# Fitting an antibody to a charged surface on O27280

This site on the protein with UniProt accession O27280 is crowded with acidic and basic side chains, with a few hydrophobic ones between them. Charged groups are comfortable in water, so an antibody that covers them must offer suitable partners in return.

Target sequence: MDSMNVPEVLEIKRIVEESESVKTFIFSWDFRREVRPGQFVMVWDFRDEKPMSVSLIDPVRSEIGISIRRVGEFTDRVHGLSEGDLLGIRGPYGRGFELMGRDILLVGGGIGMAPLAALADEATARGMRVDALVAARTADELLFLDRLEAAGVNISTCTDDGSCGFKGFAHERLLTLEENHDMAAVCGPEPMMFQVMRILDERDVPAQLSLERYMKCAVGICGQCCLDDTGFRVCAEGPVFWSQELSRVREFGRYRRDPAGRRVPW

Starting antibody Fv: VH: QVQLVQSGAEVKKPGSSVKVSCKASGGTFRSYAISWVRQAPGQGLEWMGRIIPRFGKANYAQKFQGRVTITADKSTSTAYMELSSLRSEDTAVYYCARDDQYEGYFDPWGQGTAVTVSS VL: DIQMTQSPSSLSASVGDRVTITCRASQSISSYLSWYQQKPGKAPKLLIYEASSLQSGVPSRFSGSGSGTDFTLTITSLQPEDFATYYCQQSYDTPRTFGQGTKVEIK

Backbone model:
Amino acid sequence: MDSMNVPEVLEIKRIVEESESVKTFIFSWDFRREVRPGQFVMVWDFRDEKPMSVSLIDPVRSEIGISIRRVGEFTDRVHGLSEGDLLGIRGPYGRGFELMGRDILLVGGGIGMAPLAALADEATARGMRVDALVAARTADELLFLDRLEAAGVNISTCTDDGSCGFKGFAHERLLTLEENHDMAAVCGPEPMMFQVMRILDERDVPAQLSLERYMKCAVGICGQCCLDDTGFRVCAEGPVFWSQELSRVREFGRYRRDPAGRRVPW
Amino acid sequence: QVQLVQSGAEVKKPGSSVKVSCKASGGTFRSYAISWVRQAPGQGLEWMGRIIPRFGKANYAQKFQGRVTITADKSTSTAYMELSSLRSEDTAVYYCARDDQYEGYFDPWGQGTAVTVSS
Amino acid sequence: DIQMTQSPSSLSASVGDRVTITCRASQSISSYLSWYQQKPGKAPKLLIYEASSLQSGVPSRFSGSGSGTDFTLTITSLQPEDFATYYCQQSYDTPRTFGQGTKVEIK
């Protein structure tokens, strides 16, 4: 691997607490390395390295933000860090979202709202009308609501338990929403994205979906991020795919693979 | 449209403590913080500390560390600031304000709570 | 701590005047700067955030500029309701700190 893919050690400039389980870590960033919403970085804690979505892209201040959910040993260690502590960051990698038209729908579940928050900032800066459907299991897990509101985004919420907004799943709420969008961007739990994709396809709304797979190299060499049936590498050909690209992937929404490559149901 | 409503004025003796409340109305707490800022008579503004009420996390200016305790009750949308070991120099108007975590500006502000420390 | 120094400490002006208030940070604070207006017996009111962004409901005669260490608040046509004390505030680092204030008085 070329030495240009070595992690850059960066200082955590600021930490924003988004929820009990989600923090956004903000770093100074040299935008000679351009960053697009939907691209990801590999975050290195000097022991292990994991892919994380960029949630804040601010070229004016030369800052990026990376939102990380605490889900295991790596993310527990990272959540234990403070401002001034160091992390390694390499990237960005992957294909980001493409904006089209004047009206965009965002559909995000849990931490999946992170790349969509970055996209919302870009869309509003272009003068687009942005509607966001923000989903979680419970109200305390809804992410970025204050930030999206401040950006002028029109927010609908849904929670599995009904504690905030519509009671039910994101695709159920989507059926009750107005349908006049030029495109959609979707990120969240894969079963949710599958159901949302079906509805958007029936409505003939161009949709882009951001997938998560296990990654090691992030540059398309190791094959750990490949999709069944097509051989698409999420780190190289994705993580953002058009719905048409995913319609030929039988695994999408039905099962996943663990780090050892074994099928695991959703 | 969120409004912050503070508890009423207090007169305290040196060595005692005061607890000021700050209730959000017209909305509920989200992921924003509540900061506490004081202003002595004829003086400028001095930040004391903040809490993120939803998560119960507080931090304090070093000057007040050990004397100030900031807490919140998520169920009542109310934040509290308690200042102990009061001295005459603590005579001031105490404000709460909504604190944006990303930008760090204060909006809206509570109406203020006058605290007078006299023997 | 980041020290914020305002200039001038006070000024006298007439209705219709252009007023400029400056604020200097002891180190770079990027654009993490806000401006507030405070009238006697009242809480401060946010005017400008992010150095130059006008808060909703604030008249367009108010504007902010600057980045790094040097910042300016400008009132292009002073009105009777603008006689007040103005404060800058940095949010780059903890603790949050304010300038000492600039009192704008009627001439």

All structures and outcomes here are computed, and none has been checked by experiment. HC and LC mark the antibody's heavy and light chains, each numbered sequentially rather than by an antibody scheme. Every variant is built on, and compared with, the parent sequence, meaning the best design so far.

## LC E50A and R96Y

LC Glu50 in CDR-L2 rests against target Arg61, and LC Arg96 in CDR-L3 lies near the similarly charged target Arg14. Would you expect these mutations to loosen the antibody's hold?

No, the predicted hold is about the same. Both replacements only graze those arginines. Any relief of repulsion may be offset by hydrogen bonds lost elsewhere.

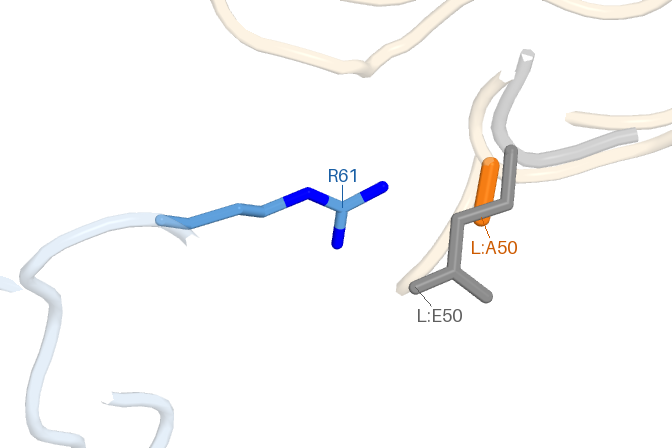
LC E50A beside target Arg61, with the old side chain gray, the new one orange and the target blue. Throughout, dashed lines are the polar contacts of just the one model drawn; a bond that most other predictions lack is treated as absent in the text.

## HC A33Y and LC E50A

HC Ala33 in CDR-H1 has no lasting contact, while LC Glu50 leans on target Arg61. Does binding go up, down or stay flat?

Predicted binding goes down. HC Tyr33 finds no partner, and HC Arg54 loses its salt bridge to target Asp140. The bulky ring may disturb neighboring loops.

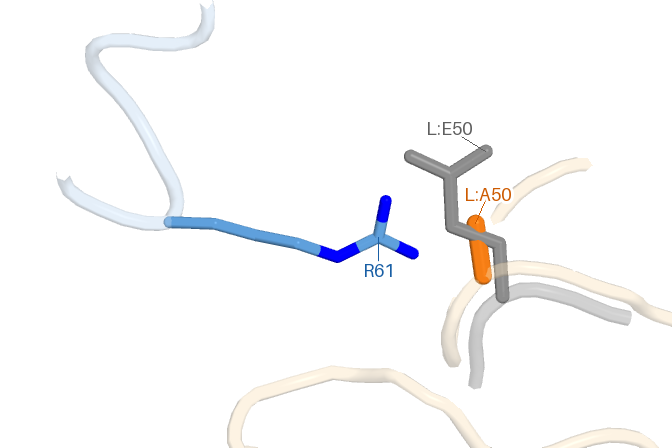
LC E50A with target Arg61.

## LC E50A and R96Q

LC Glu50 and Arg96 again start beside target Arg61 and Arg14, respectively. Should this pair be avoided?

Not necessarily: it is predicted to be neutral. LC Ala50 skims target Arg61, and LC Gln96 makes no steady contact. The starting design remains the parent sequence.

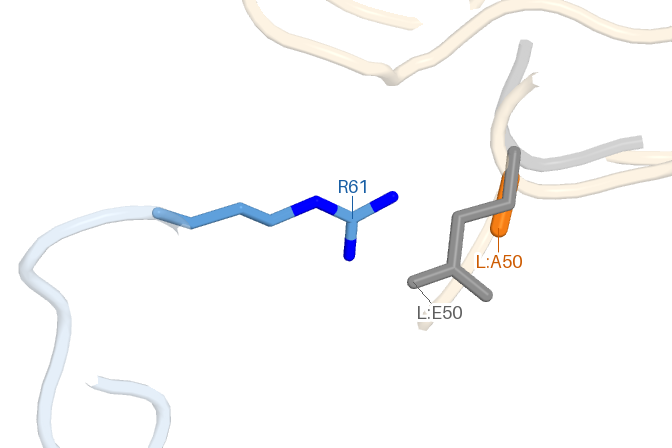
LC E50A near target Arg61.

## HC S31T and LC E50A

HC Ser31 in CDR-H1 brushes target Glu17, Glu18 and Asp146, and LC Glu50 touches target Arg61. Would you expect a looser grip?

No, the modelled grip tightens, and both mutations enter the parent sequence. HC Thr31 hydrogen-bonds to target Asp146, perhaps because branching steadies its hydroxyl. LC Ala50 hardly reaches the target, although neither mutation's contribution is isolated.

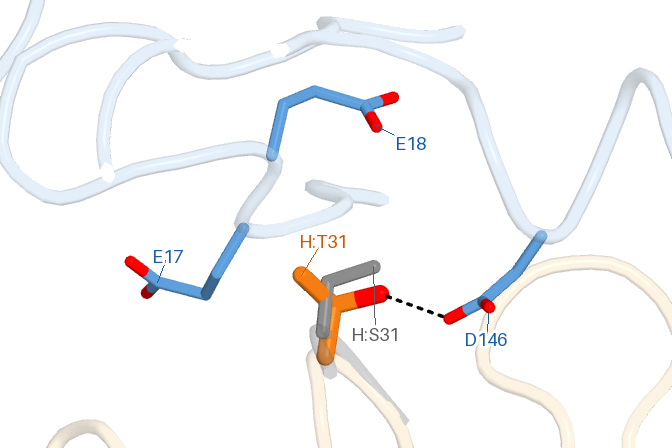
HC S31T with target Glu17, Glu18 and Asp146.

## HC K57R and LC S30N

HC Lys57 in CDR-H2 forms a salt bridge with target Glu17, and LC Ser30 in CDR-L1 grazes target Arg61. Up, down or flat?

Computed binding is flat, so neither is kept. HC Arg57 retains the bridge but approaches positive target Lys23. LC Asn30 hydrogen-bonds to the backbone of target Arg61, while HC Thr31 loses its bond to target Asp146. Gains and losses may cancel.

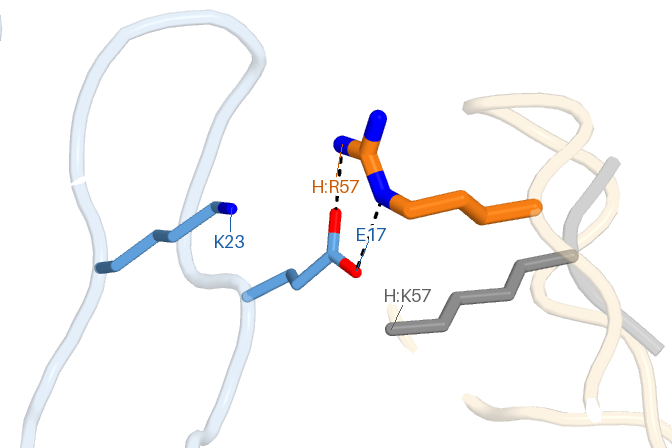
HC K57R with target Glu17 and Lys23.

## HC T31S, HC N59R and LC R96L

HC Thr31 bonds to target Asp146, whereas HC Asn59 in CDR-H2 and LC Arg96 have no steady partners here. Should this combination be avoided?

Yes, predicted binding drops. HC Arg59 pairs with target Glu83 and LC Leu96 stays unengaged, but HC Ser31 lacks threonine's bond and HC Arg30 loses its bridge to target Glu149. Weaker CDR-H1 anchoring is a plausible cause.

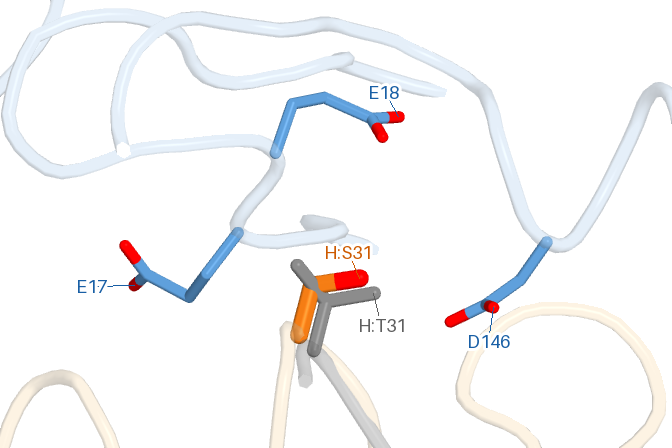
HC T31S with target Glu17, Glu18 and Asp146.

## LC S31N and Y92D

LC Ser31 in CDR-L1 hydrogen-bonds to target Arg61, and LC Tyr92 in CDR-L3 just reaches target Lys13. Would you expect the hold to weaken?

No, it is predicted to strengthen, and both mutations are carried forward. LC Asn31 bonds to target Arg61 and nestles against it. LC Asp92 forms a salt bridge with target Lys13. Together these may outweigh the new carboxylate's closeness to target Glu63.

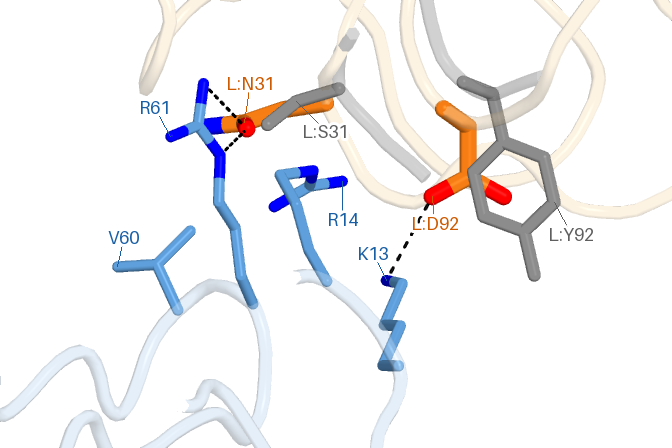
LC S31N and Y92D with target Lys13, Arg14, Val60 and Arg61.

## HC K57R

HC Lys57 lies against target Glu17 and pairs with its charge. With arginine as the only change, is binding up, down or flat?

Down, by prediction. HC Arg57 preserves those contacts but again nears target Lys23, and HC Thr31 loses its hydrogen bonding to target Asp146. Both costs appear in the earlier neutral pair, where other contacts may compensate.

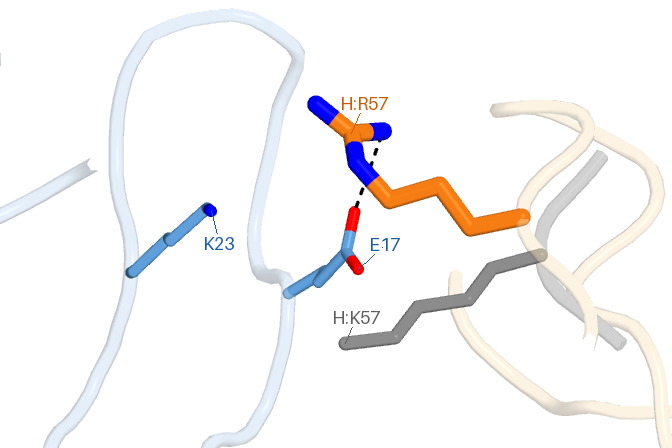
HC K57R near target Glu17 and Lys23.

## LC S30N

LC Ser30 makes only glancing contact with target Val60 and Arg61. Is asparagine one to avoid?

Not necessarily: modelled binding hardly moves, and the parent sequence stands. LC Asn30 settles against target Arg61 and bonds to its backbone, which may merely repay the cost of displacing water.

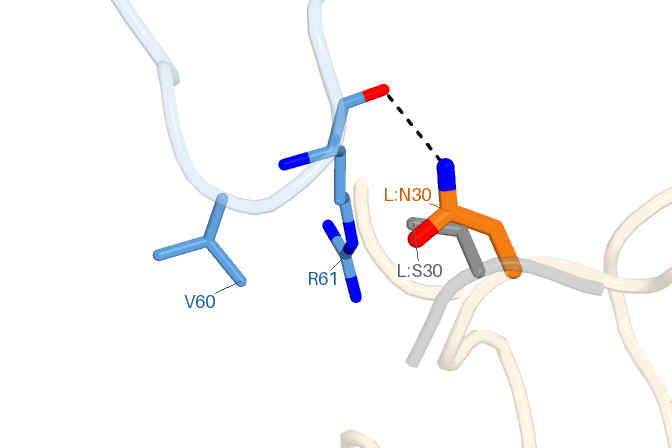
LC S30N with target Val60 and Arg61.

## HC R30N and LC S30Q

HC Arg30 in CDR-H1 forms salt bridges with target Asp146 and Glu149, while LC Ser30 skims target Val60 and Arg61. Would you expect the grip to loosen?

Yes, the predicted grip loosens greatly. LC Gln30 bonds to target Lys13 and the Arg61 backbone, but short, neutral HC Asn30 scarcely reaches target Asp146. The lost charge pairing probably dominates.

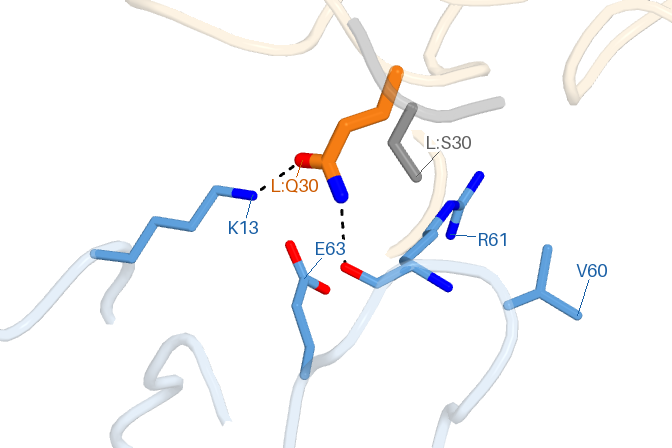
LC S30Q with target Lys13, Val60, Arg61 and Glu63.

## HC N59R

HC Asn59 has no regular contact with the target. Does arginine send binding up, send it down or leave it flat?

Computed binding goes down. HC Arg59 gains a salt bridge to target Glu83, and HC Arg54 regains its bridge to target Asp140, so the contacts do not explain the decline.

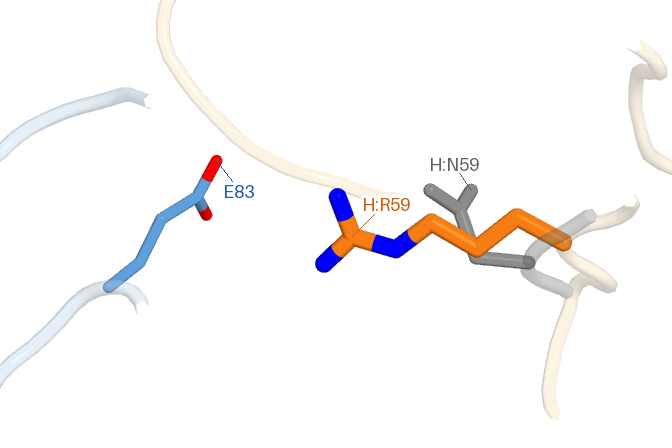
HC N59R with target Glu83.

## HC F55T, HC Y105N and LC S30N

HC Phe55 in CDR-H2 covers target Glu17 and Ser19, HC Tyr105 in CDR-H3 has no steady partner, and LC Ser30 brushes target Val60 and Arg61. Should this trio be avoided?

No, it slightly boosts predicted binding, and all three join the parent sequence. HC Thr55 still touches target Ser19, HC Asn105 remains unengaged, and LC Asn30 bonds to the target Arg61 backbone. HC Arg54 now reaches target Ser19 and the Glu18 backbone, possibly using room the ring vacates, but no single mutation can take the credit.

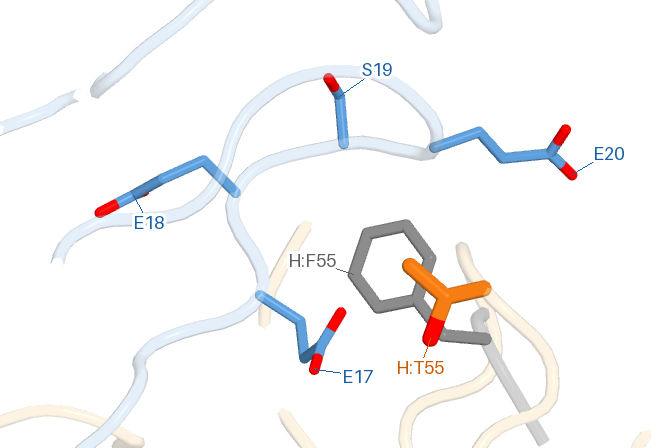
HC F55T with target Glu17, Glu18, Ser19 and Glu20.

## HC R30N and Q101Y

HC Arg30 bridges to target Asp146 and Glu149. HC Gln101 in CDR-H3 lies along target Val16 and Glu17, bonding to the latter's backbone. Would you expect a weaker hold?

Yes, the modelled hold is far weaker. HC Tyr101 trades that bond for one from its own backbone to target Arg14. HC Asn30 makes no salt bridge, and HC Thr31 and Tyr32 lose contacts with target Asp146. Both steep declines share HC R30N, making it the likely cause.

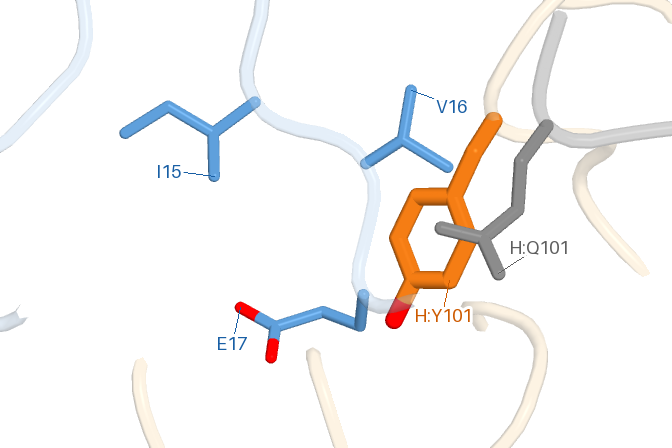
HC Q101Y with target Ile15, Val16 and Glu17.

## LC N30W and A50E

LC Asn30 bonds to the backbone of target Arg61, a residue that LC Ala50 only grazes. Up, down or flat?

Predicted binding is flat, so the parent sequence stays. LC Trp30 rests on target Arg61 and Ser62, perhaps replacing the hydrogen bond with surface contact. LC Glu50 remains peripheral.

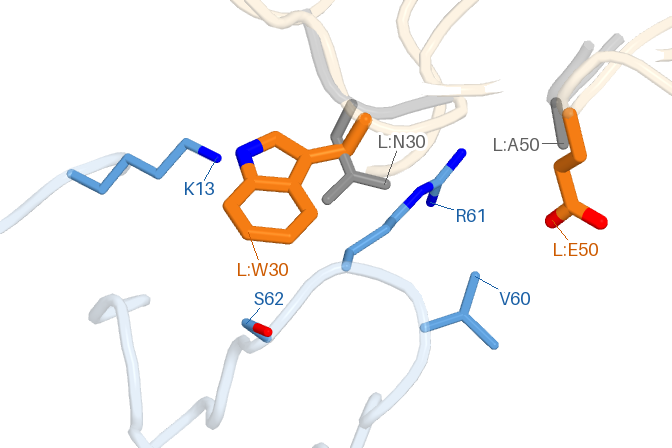
LC N30W and A50E with target Lys13, Val60, Arg61 and Ser62.

## What this target wants from a binder

The best design carries HC S31T, F55T and Y105N with LC S30N, S31N, E50A and Y92D. Its interface is modelled with confidence, and its predicted binding is far better than the starting design's.

Final sequence: VH: QVQLVQSGAEVKKPGSSVKVSCKASGGTFRTYAISWVRQAPGQGLEWMGRIIPRTGKANYAQKFQGRVTITADKSTSTAYMELSSLRSEDTAVYYCARDDQYEGNFDPWGQGTAVTVSS VL: DIQMTQSPSSLSASVGDRVTITCRASQSINNYLSWYQQKPGKAPKLLIYAASSLQSGVPSRFSGSGSGTDFTLTITSLQPEDFATYYCQQSDDTPRTFGQGTKVEIK

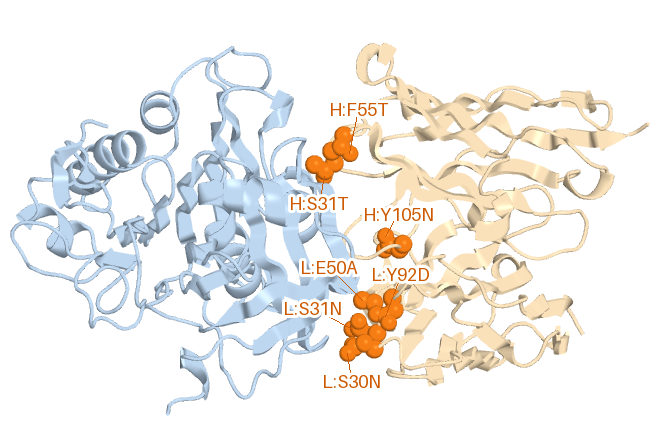
The final complex, with the target pale blue, the antibody pale orange and side chains that differ from the start as orange spheres.

The predictions favor a long, positive side chain at HC 30, facing target Asp146 and Glu149, with threonine beside it at HC 31. HC Lys57 and framework HC Lys74 meet target Glu17 and Asp140. HC Tyr102, never varied, lays its ring against target Val16, Ile26 and Leu56 while bonding to target Glu18 and Arg147.

On the basic side, the favored design offers acidic and polar partners: LC Asp92 for target Lys13, HC Glu103 and LC Asn31 for target Arg61, and LC Tyr32 for target Arg14. LC 30, 50 and 96 appear more tolerant.

The predictions argue against arginine at HC 57 or 59 and, from combined mutations only, against asparagine at HC 30 or tyrosine at HC 33. They favor preserving the CDR-H1 anchor over simply adding salt bridges.